# A helical minibinder against a gammaproteobacterial DUF1330 protein

The starting design is an 82-residue minibinder that lays an N-terminal loop and two helices against a DUF1330 domain-containing protein from Gammaproteobacteria. Nothing here is measured: structures and binding effects alike are computational predictions.

Target sequence: MAAYAIVDVHIFDIADYLDYQQALGPLLREAGARYLARGGEFEVFAGHMQPERLIILEFPSHDRLRQFFQGDDYQALLPQQEACCRACVIGVSGLPEPTLP

Starting design: HRPMRFSKRMITAIRELIGQAGDPEVVTELRQFRRILRREREEMRRDPAASPEGVQILRELLRLLDEFEDRARAAERRRRRQ

The two are predicted to dock like this:
Amino acid sequence: MAAYAIVDVHIFDIADYLDYQQALGPLLREAGARYLARGGEFEVFAGHMQPERLIILEFPSHDRLRQFFQGDDYQALLPQQEACCRACVIGVSGLPEPTLP
Amino acid sequence: HRPMRFSKRMITAIRELIGQAGDPEVVTELRQFRRILRREREEMRRDPAASPEGVQILRELLRLLDEFEDRARAAERRRRRQ
Repeated sequence: MAAYAIVDVHIFDIADYLDYQQALGPLLREAGARYLARGGEFEVFAGHMQPERLIILEFPSHDRLRQFFQGDDYQALLPQQEACCRACVIGVSGLPEPTLP
Repeated sequence: HRPMRFSKRMITAIRELIGQAGDPEVVTELRQFRRILRREREEMRRDPAASPEGVQILRELLRLLDEFEDRARAAERRRRRQ
């Protein structure tokens, strides 16, 4: 059952952010993650959310998503991330795959 | 609330990224940065303490990204006609 990371990123240094993304990319691939949305256009239809850059990542499972964000490789990148942006990250389990009756 | 840092390194980085715009994901990224920087320009116009150096760097970044956007839109129109 897949799980999803919903990420809102507020960038304050684009050059450092690009360097951070280069370091992050291989780690996401090793975790089995793939981008479903990566900074595309968005609209807020209700509520008070004020996102800047929305990212949706699919992981093979919630355990894999948790292991990635709590793991040593991602944690080692946090100083680099914090130097270039502010990120809000939540993980959510997807629905189970339906079975035929 | 942290203001964006502007430096000449950003100009170099954006030029290099534009050079990779054969990749559709890079095109999406450049469009996102253009949107972010256009919003930063509006905020800087209302800020009397905005750095003159930062304003100049932002103008150059947007010039590069606007030229890229014009080329990308023209290429997309050609593909749709085929």

In the binder's loop, Arg2 and Met4 lie against target Phe12, while binder Arg5 hydrogen bonds to that residue backbone to backbone and forms salt bridges with target Asp13 and Asp16. The first helix crosses target Ile14, Ala15 and Leu18, with binder Arg9 reaching target Asp16 and Asp19. The second helix sets Phe33 into a hydrophobic patch formed by target Ile11, Ile14, Tyr17 and Leu18. Alongside, binder Glu29 pairs with target Arg53, and binder Arg39 with target Glu52.

All replacements are in the binder, and each design is built on and compared with the current lead, the best design so far.

## Around target Phe12 and Ile14

Met10→Ser, in the first helix, is predicted to improve binding. The methionine rested against target Ile14, whereas serine only grazes target Ala15. The binder's own Ile14 now meets the target's Ile14, so the smaller side chain may let the helix settle differently. Ser10 is carried forward in the current lead.

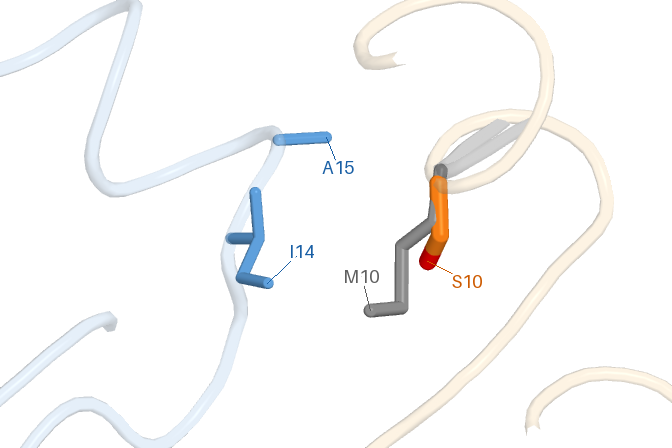
Met10→Ser beside target Ile14 and Ala15, with the old side chain gray, the new one orange and target residues blue. Dashes in these pictures mark polar contacts in a single prediction; the text goes by what most predictions agree on, which may be fewer bonds.

Met4→Leu, in the loop, ranks far worse. Both side chains contact target Ile11, Phe12 and Ile14, so the contacts do not explain the drop. Possibly the flexible, unbranched methionine fits this surface more comfortably.

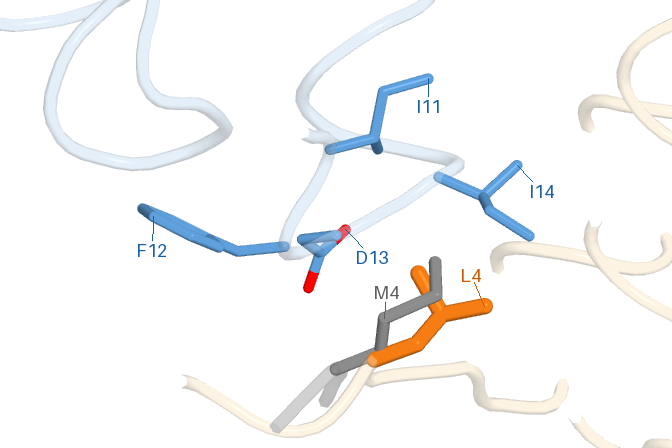
Met4→Leu with target Ile11, Phe12, Asp13 and Ile14.

## The margins of the interface

Thr28→Leu leaves the ranking about the same. This second-helix threonine only brushes target Arg38, and leucine finds no lasting partner, so little is lost or gained.

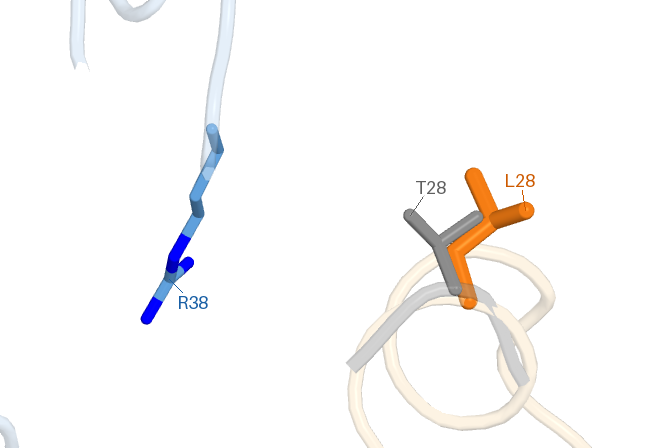
Thr28→Leu near target Arg38.

Arg46→Ala is likewise computed to be neutral. The position lies farther along the second helix, where neither side chain holds a contact with the target.

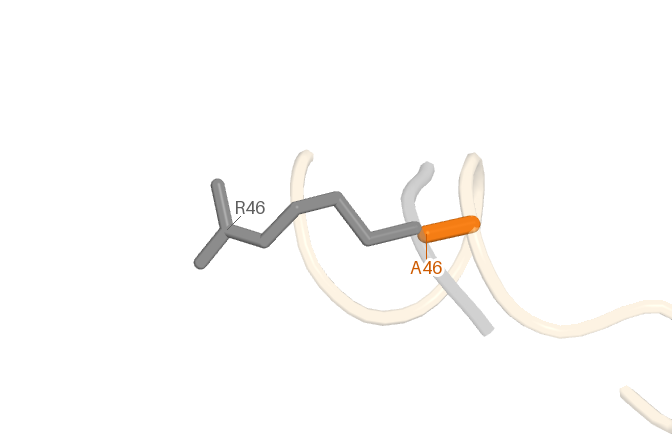
Arg46→Ala, with no target residue close enough to draw.

Ile14→Val/Thr28→Leu/Gln32→His ranks about level with the current lead. Valine loosens the contact with target Ile14, and leucine again finds no partner. At position 32, glutamine's hydrogen bond to the backbone of target Glu52 gives way to one from histidine to the backbone of target Gly39, and the ring also meets target Arg53. These effects may be small or may cancel.

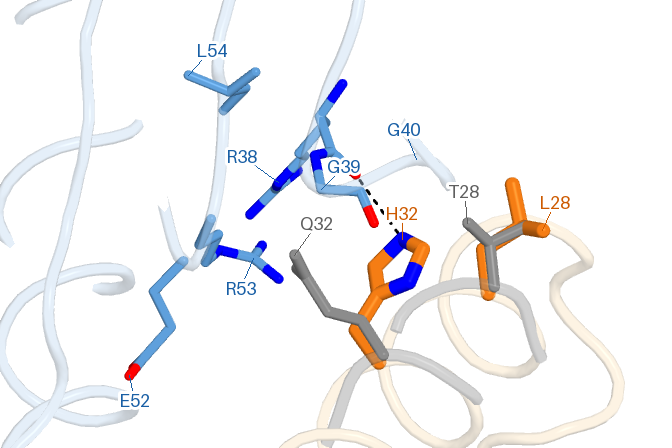
Gln32→His and Thr28→Leu with target Arg38, Gly39, Glu52 and Arg53.

With Gly22→Asp, predicted binding is essentially unchanged. Neither residue engages the target from this loop between the helices. None of these neutral designs is carried forward.

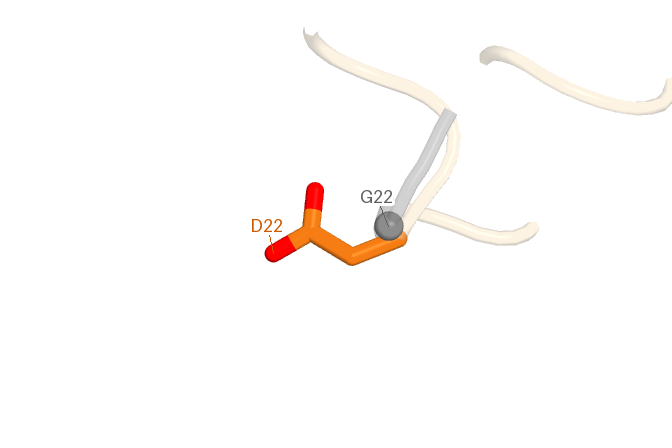
Gly22→Asp, with no target residue near enough to show.

## The hydrophobic patch and its neighbors

Phe33→Lys is computed to be strongly unfavorable. Lysine still lies along target Ile14, Tyr17 and Leu18 and hydrogen bonds to target Gln21, but it loses target Ile11 and brings a positive charge near target Arg53. A hydrogen bond is probably poor compensation for removing an aromatic ring from a nonpolar patch.

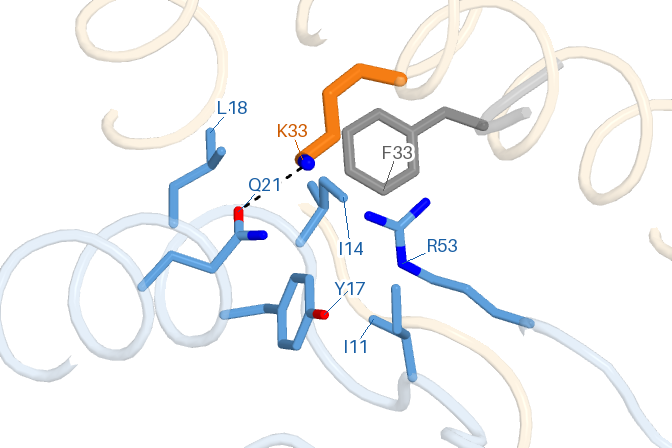
Phe33→Lys among target Ile11, Ile14, Tyr17, Leu18, Gln21 and Arg53.

One helical turn along, Leu37→Thr ranks worse. Leucine covers target Ile14, which the shorter, more polar threonine scarcely reaches. That lost cover is the likely cost.

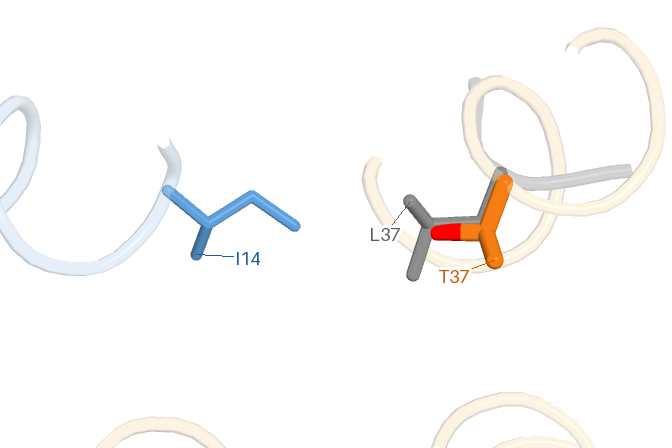
Leu37→Thr beside target Ile14.

Glu25→Pro/Phe33→Leu/Leu37→Gly is predicted to impair binding severely. Proline gives up a faint contact with target Arg38, Leu33 keeps target Ile14 and Leu18 but misses Ile11 and Tyr17, and glycine leaves target Ile14 altogether. Thinner hydrophobic cover is a plausible cause, although proline and glycine can also weaken a helix, and the contributions cannot be separated.

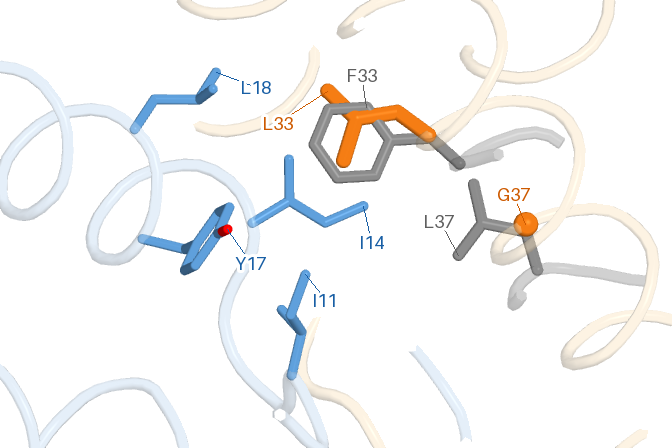
Phe33→Leu and Leu37→Gly over target Ile11, Ile14, Tyr17 and Leu18.

Arg5→Glu/Ala13→Arg/Phe33→Leu ranks below the current lead. Glu5 preserves the backbone hydrogen bond to target Phe12, but loses the salt bridges and the bond to the backbone of target Ala83, and sits near the like-charged target Asp13. Leu33 retains only a glancing contact with target Ile14. Arg13 adds contact with target Leu18 and a salt bridge to target Asp19, apparently too little to offset those losses.

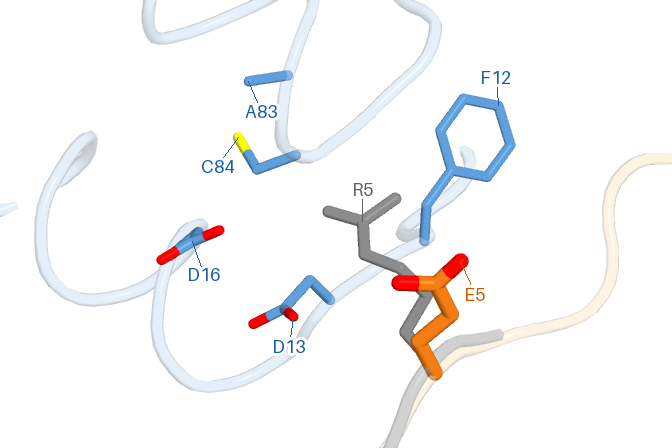
Arg5→Glu with target Phe12, Asp13, Asp16 and Ala83.

Gln32→Tyr is computed to be unfavorable. The ring reaches target Ile11 and Arg53, but glutamine's contacts with target Gly39 and the Glu52 backbone disappear, and binder Ile36 comes away from target Glu52. Tyrosine may be too bulky for this spot.

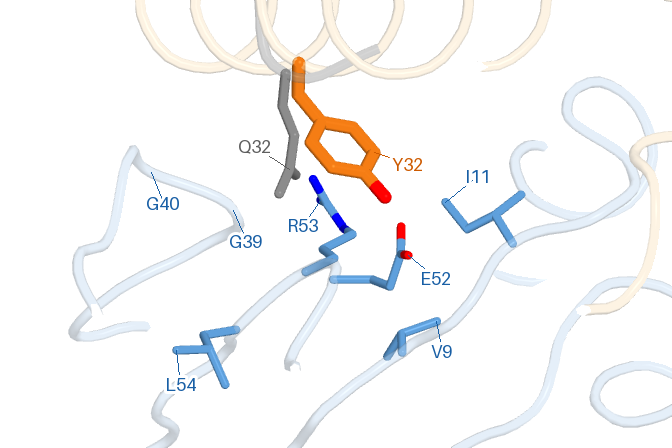
Gln32→Tyr with target Ile11, Gly39, Glu52 and Arg53.

## The charged flanks

Arg9→Met/Leu17→Asp/Glu29→Lys ranks far worse. The variant cannot be placed on the target with confidence, so its contacts are unknown. The replacements remove the partner of target Asp16 and Asp19, introduce a charge near target Leu18 and reverse the charge facing target Arg53. Any of these could contribute.

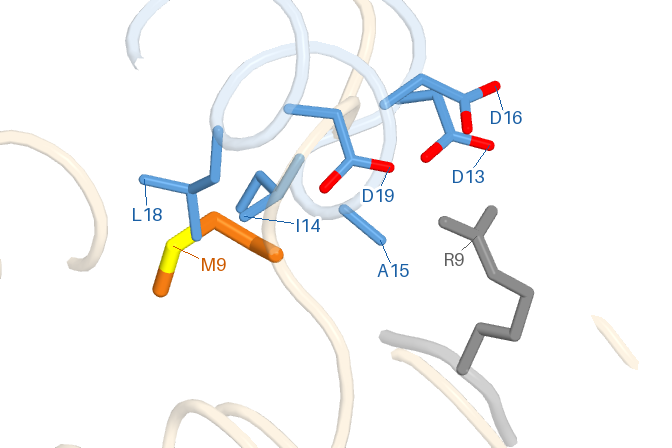
Arg9→Met near target Ala15, Asp16 and Asp19, with the variant laid onto the earlier design's pose.

For Ile36→Tyr, the computed effect is strongly unfavorable. Isoleucine simply rests against target Glu52, while tyrosine also contacts target Ile11 and hydrogen bonds to its backbone. However, binder Phe33 loses target Ile11, binder Gln32 loses its bond to the target Glu52 backbone, and binder Arg5 loses its salt bridge to target Asp13. The large ring seems to gain its contacts by disturbing others.

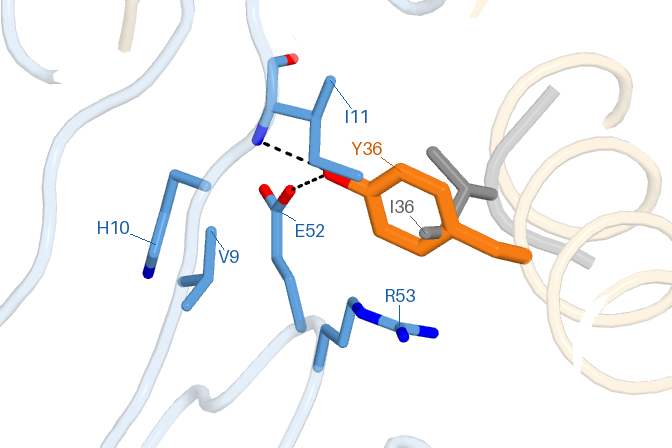
Ile36→Tyr with target Ile11, Glu52 and Arg53.

Glu29→Val is predicted to impair binding greatly. The salt bridge with target Arg53 becomes nonpolar contact with that residue and target Tyr17, and binder Gln32 slips off target Gly39. Valine branches close to the backbone, which may suit this helical position poorly.

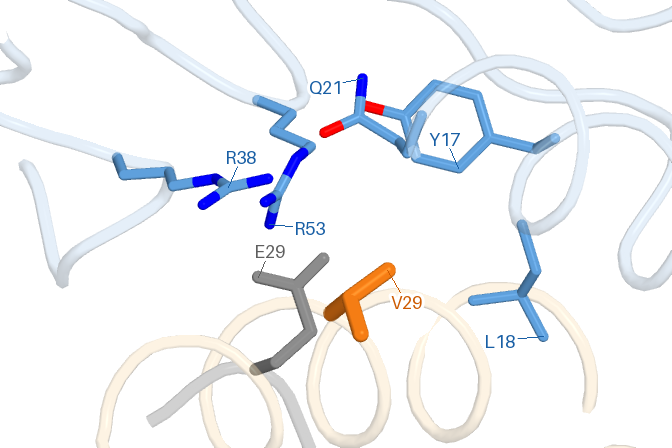
Glu29→Val near target Tyr17, Leu18 and Arg53.

Glu29→Gln ranks about even with the current lead. It also gives up the salt bridge, hydrogen bonding to target Gln21 instead. Binder Glu25 now pairs with target Arg38, and binder Gln32 shifts its hydrogen bond from the target's Glu52 backbone to that of Arg38. The bridge to Arg53 thus appears replaceable, and its loss alone is unlikely to explain the valine result.

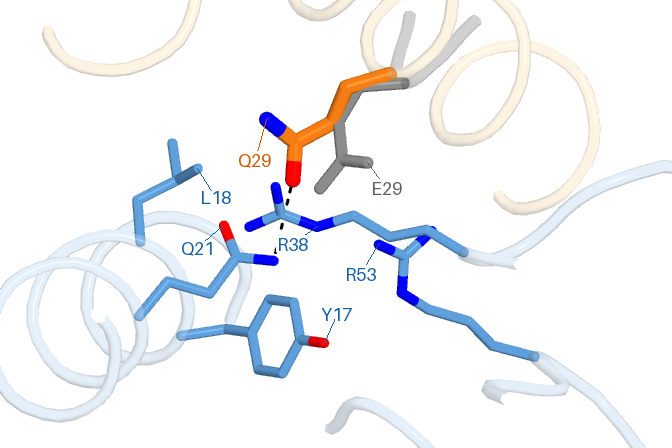
Glu29→Gln near target Gln21, Arg38 and Arg53.

## Around target Glu52 and Arg53

Met4→Lys ranks worse. Lysine hydrogen bonds to the backbone of target Ile11 and pairs with target Glu52, but gives up methionine's nonpolar contacts with target Ile11, Phe12 and Ile14. Binder Arg39 also loses its bridge to target Glu52, so the new ion pair seems only to displace an existing one.

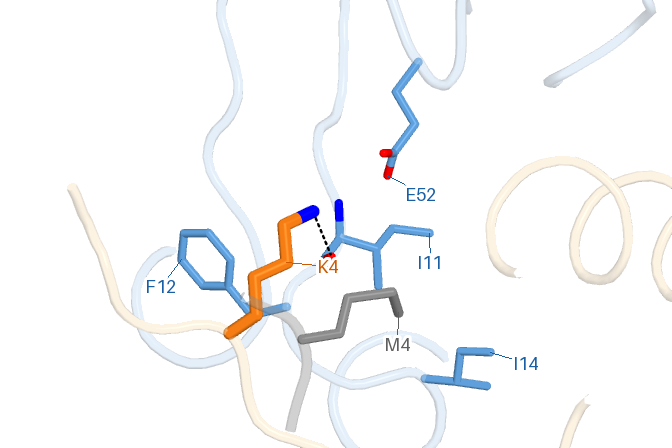
Met4→Lys with target Ile11, Phe12, Ile14 and Glu52.

Arg2→Glu/Arg9→Asp/Ile36→Tyr is computed to be highly unfavorable. Glu2 stays against target Phe12, hydrogen bonds through its backbone to target His10, and removes a like-charge approach to target Arg86. Asp9 forfeits the bridges to target Asp16 and Asp19. Tyr36 contacts target Ile11, Glu52 and Arg53, while binder Phe33 again loses target Ile11. Tyr36 alone already ranked far worse, so the other replacements are hard to judge.

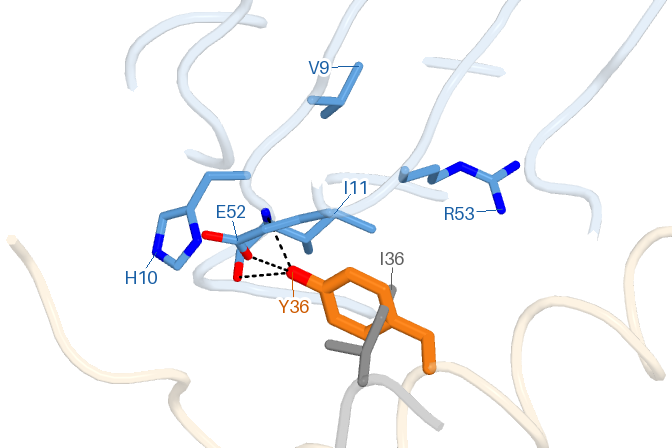
Ile36→Tyr with target His10, Ile11, Glu52 and Arg53.

Ala21→Gly/Glu29→Leu/Gln32→His is predicted to improve binding and becomes the current lead. Position 21, in the connecting loop, stays clear of the target. Leu29 trades the salt bridge for light contact with target Tyr17, Leu18 and Arg53. His32 lies against target Glu52 and Arg53, in place of glutamine's backbone hydrogen bond and Gly39 contact. Binder Glu25 gains a bridge to target Arg38 and binder Thr28 meets target Gly39, although binder Ile36 leaves target Glu52. The second helix may be seated better, but no single replacement can take the credit.

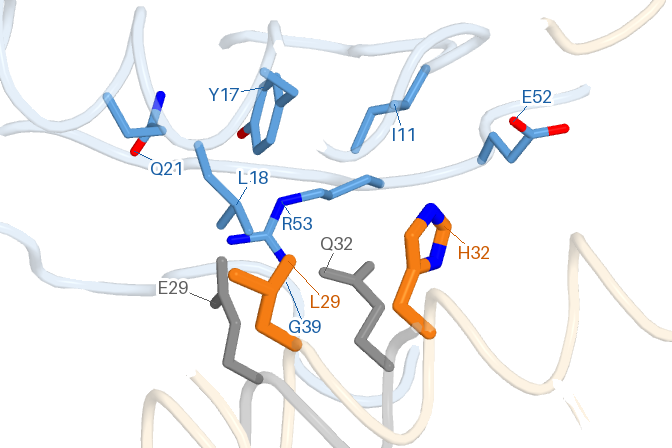
Gln32→His and Glu29→Leu with target Tyr17, Leu18, Gly39, Glu52 and Arg53.

## What the target wants from a binder

The best design overall carries Met10→Ser/Ala21→Gly/Glu29→Leu/Gln32→His. It ranks far better than the start, and its interface is predicted with confidence.

Final design: HRPMRFSKRSITAIRELIGQGGDPEVVTLLRHFRRILRREREEMRRDPAASPEGVQILRELLRLLDEFEDRARAAERRRRRQ

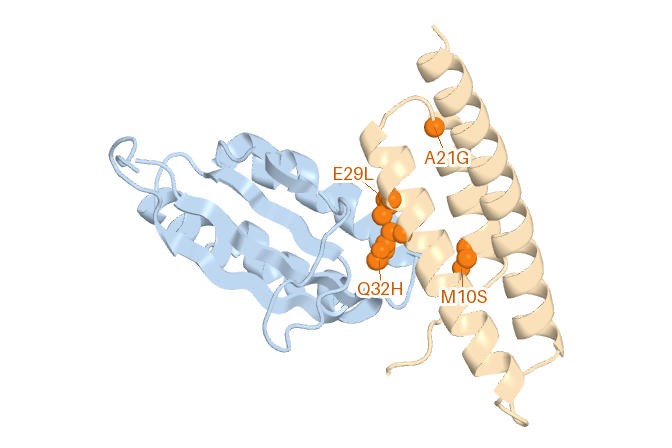
The whole final complex, with the target pale blue, the binder pale orange and side chains that differ from the start as orange spheres.

The predictions favor well-fitted hydrophobic cover around target Ile14: binder Phe33 across that residue, Tyr17 and Leu18, binder Leu37 beside it, and binder Met4 toward target Phe12. A small serine is preferred to methionine at binder position 10. The best design also keeps binder Arg5 and Arg9 facing the target's aspartates, although their value is inferred only from contacts and combined replacements.

On the other flank, the favored arrangement pairs binder Glu25 with target Arg38 and binder Arg39 with target Glu52. Binder position 29 need not be charged: glutamine is tolerated, and leucine is favored in the company of Gly21 and His32. Binder positions 22 and 46 appear to matter little.

The predictions argue against lysine at binder position 4 or 33, leucine at 4, threonine at 37, valine at 29 and tyrosine at 32 or 36. Here, a new hydrogen bond or salt bridge seldom appears to repay disturbing the hydrophobic fit.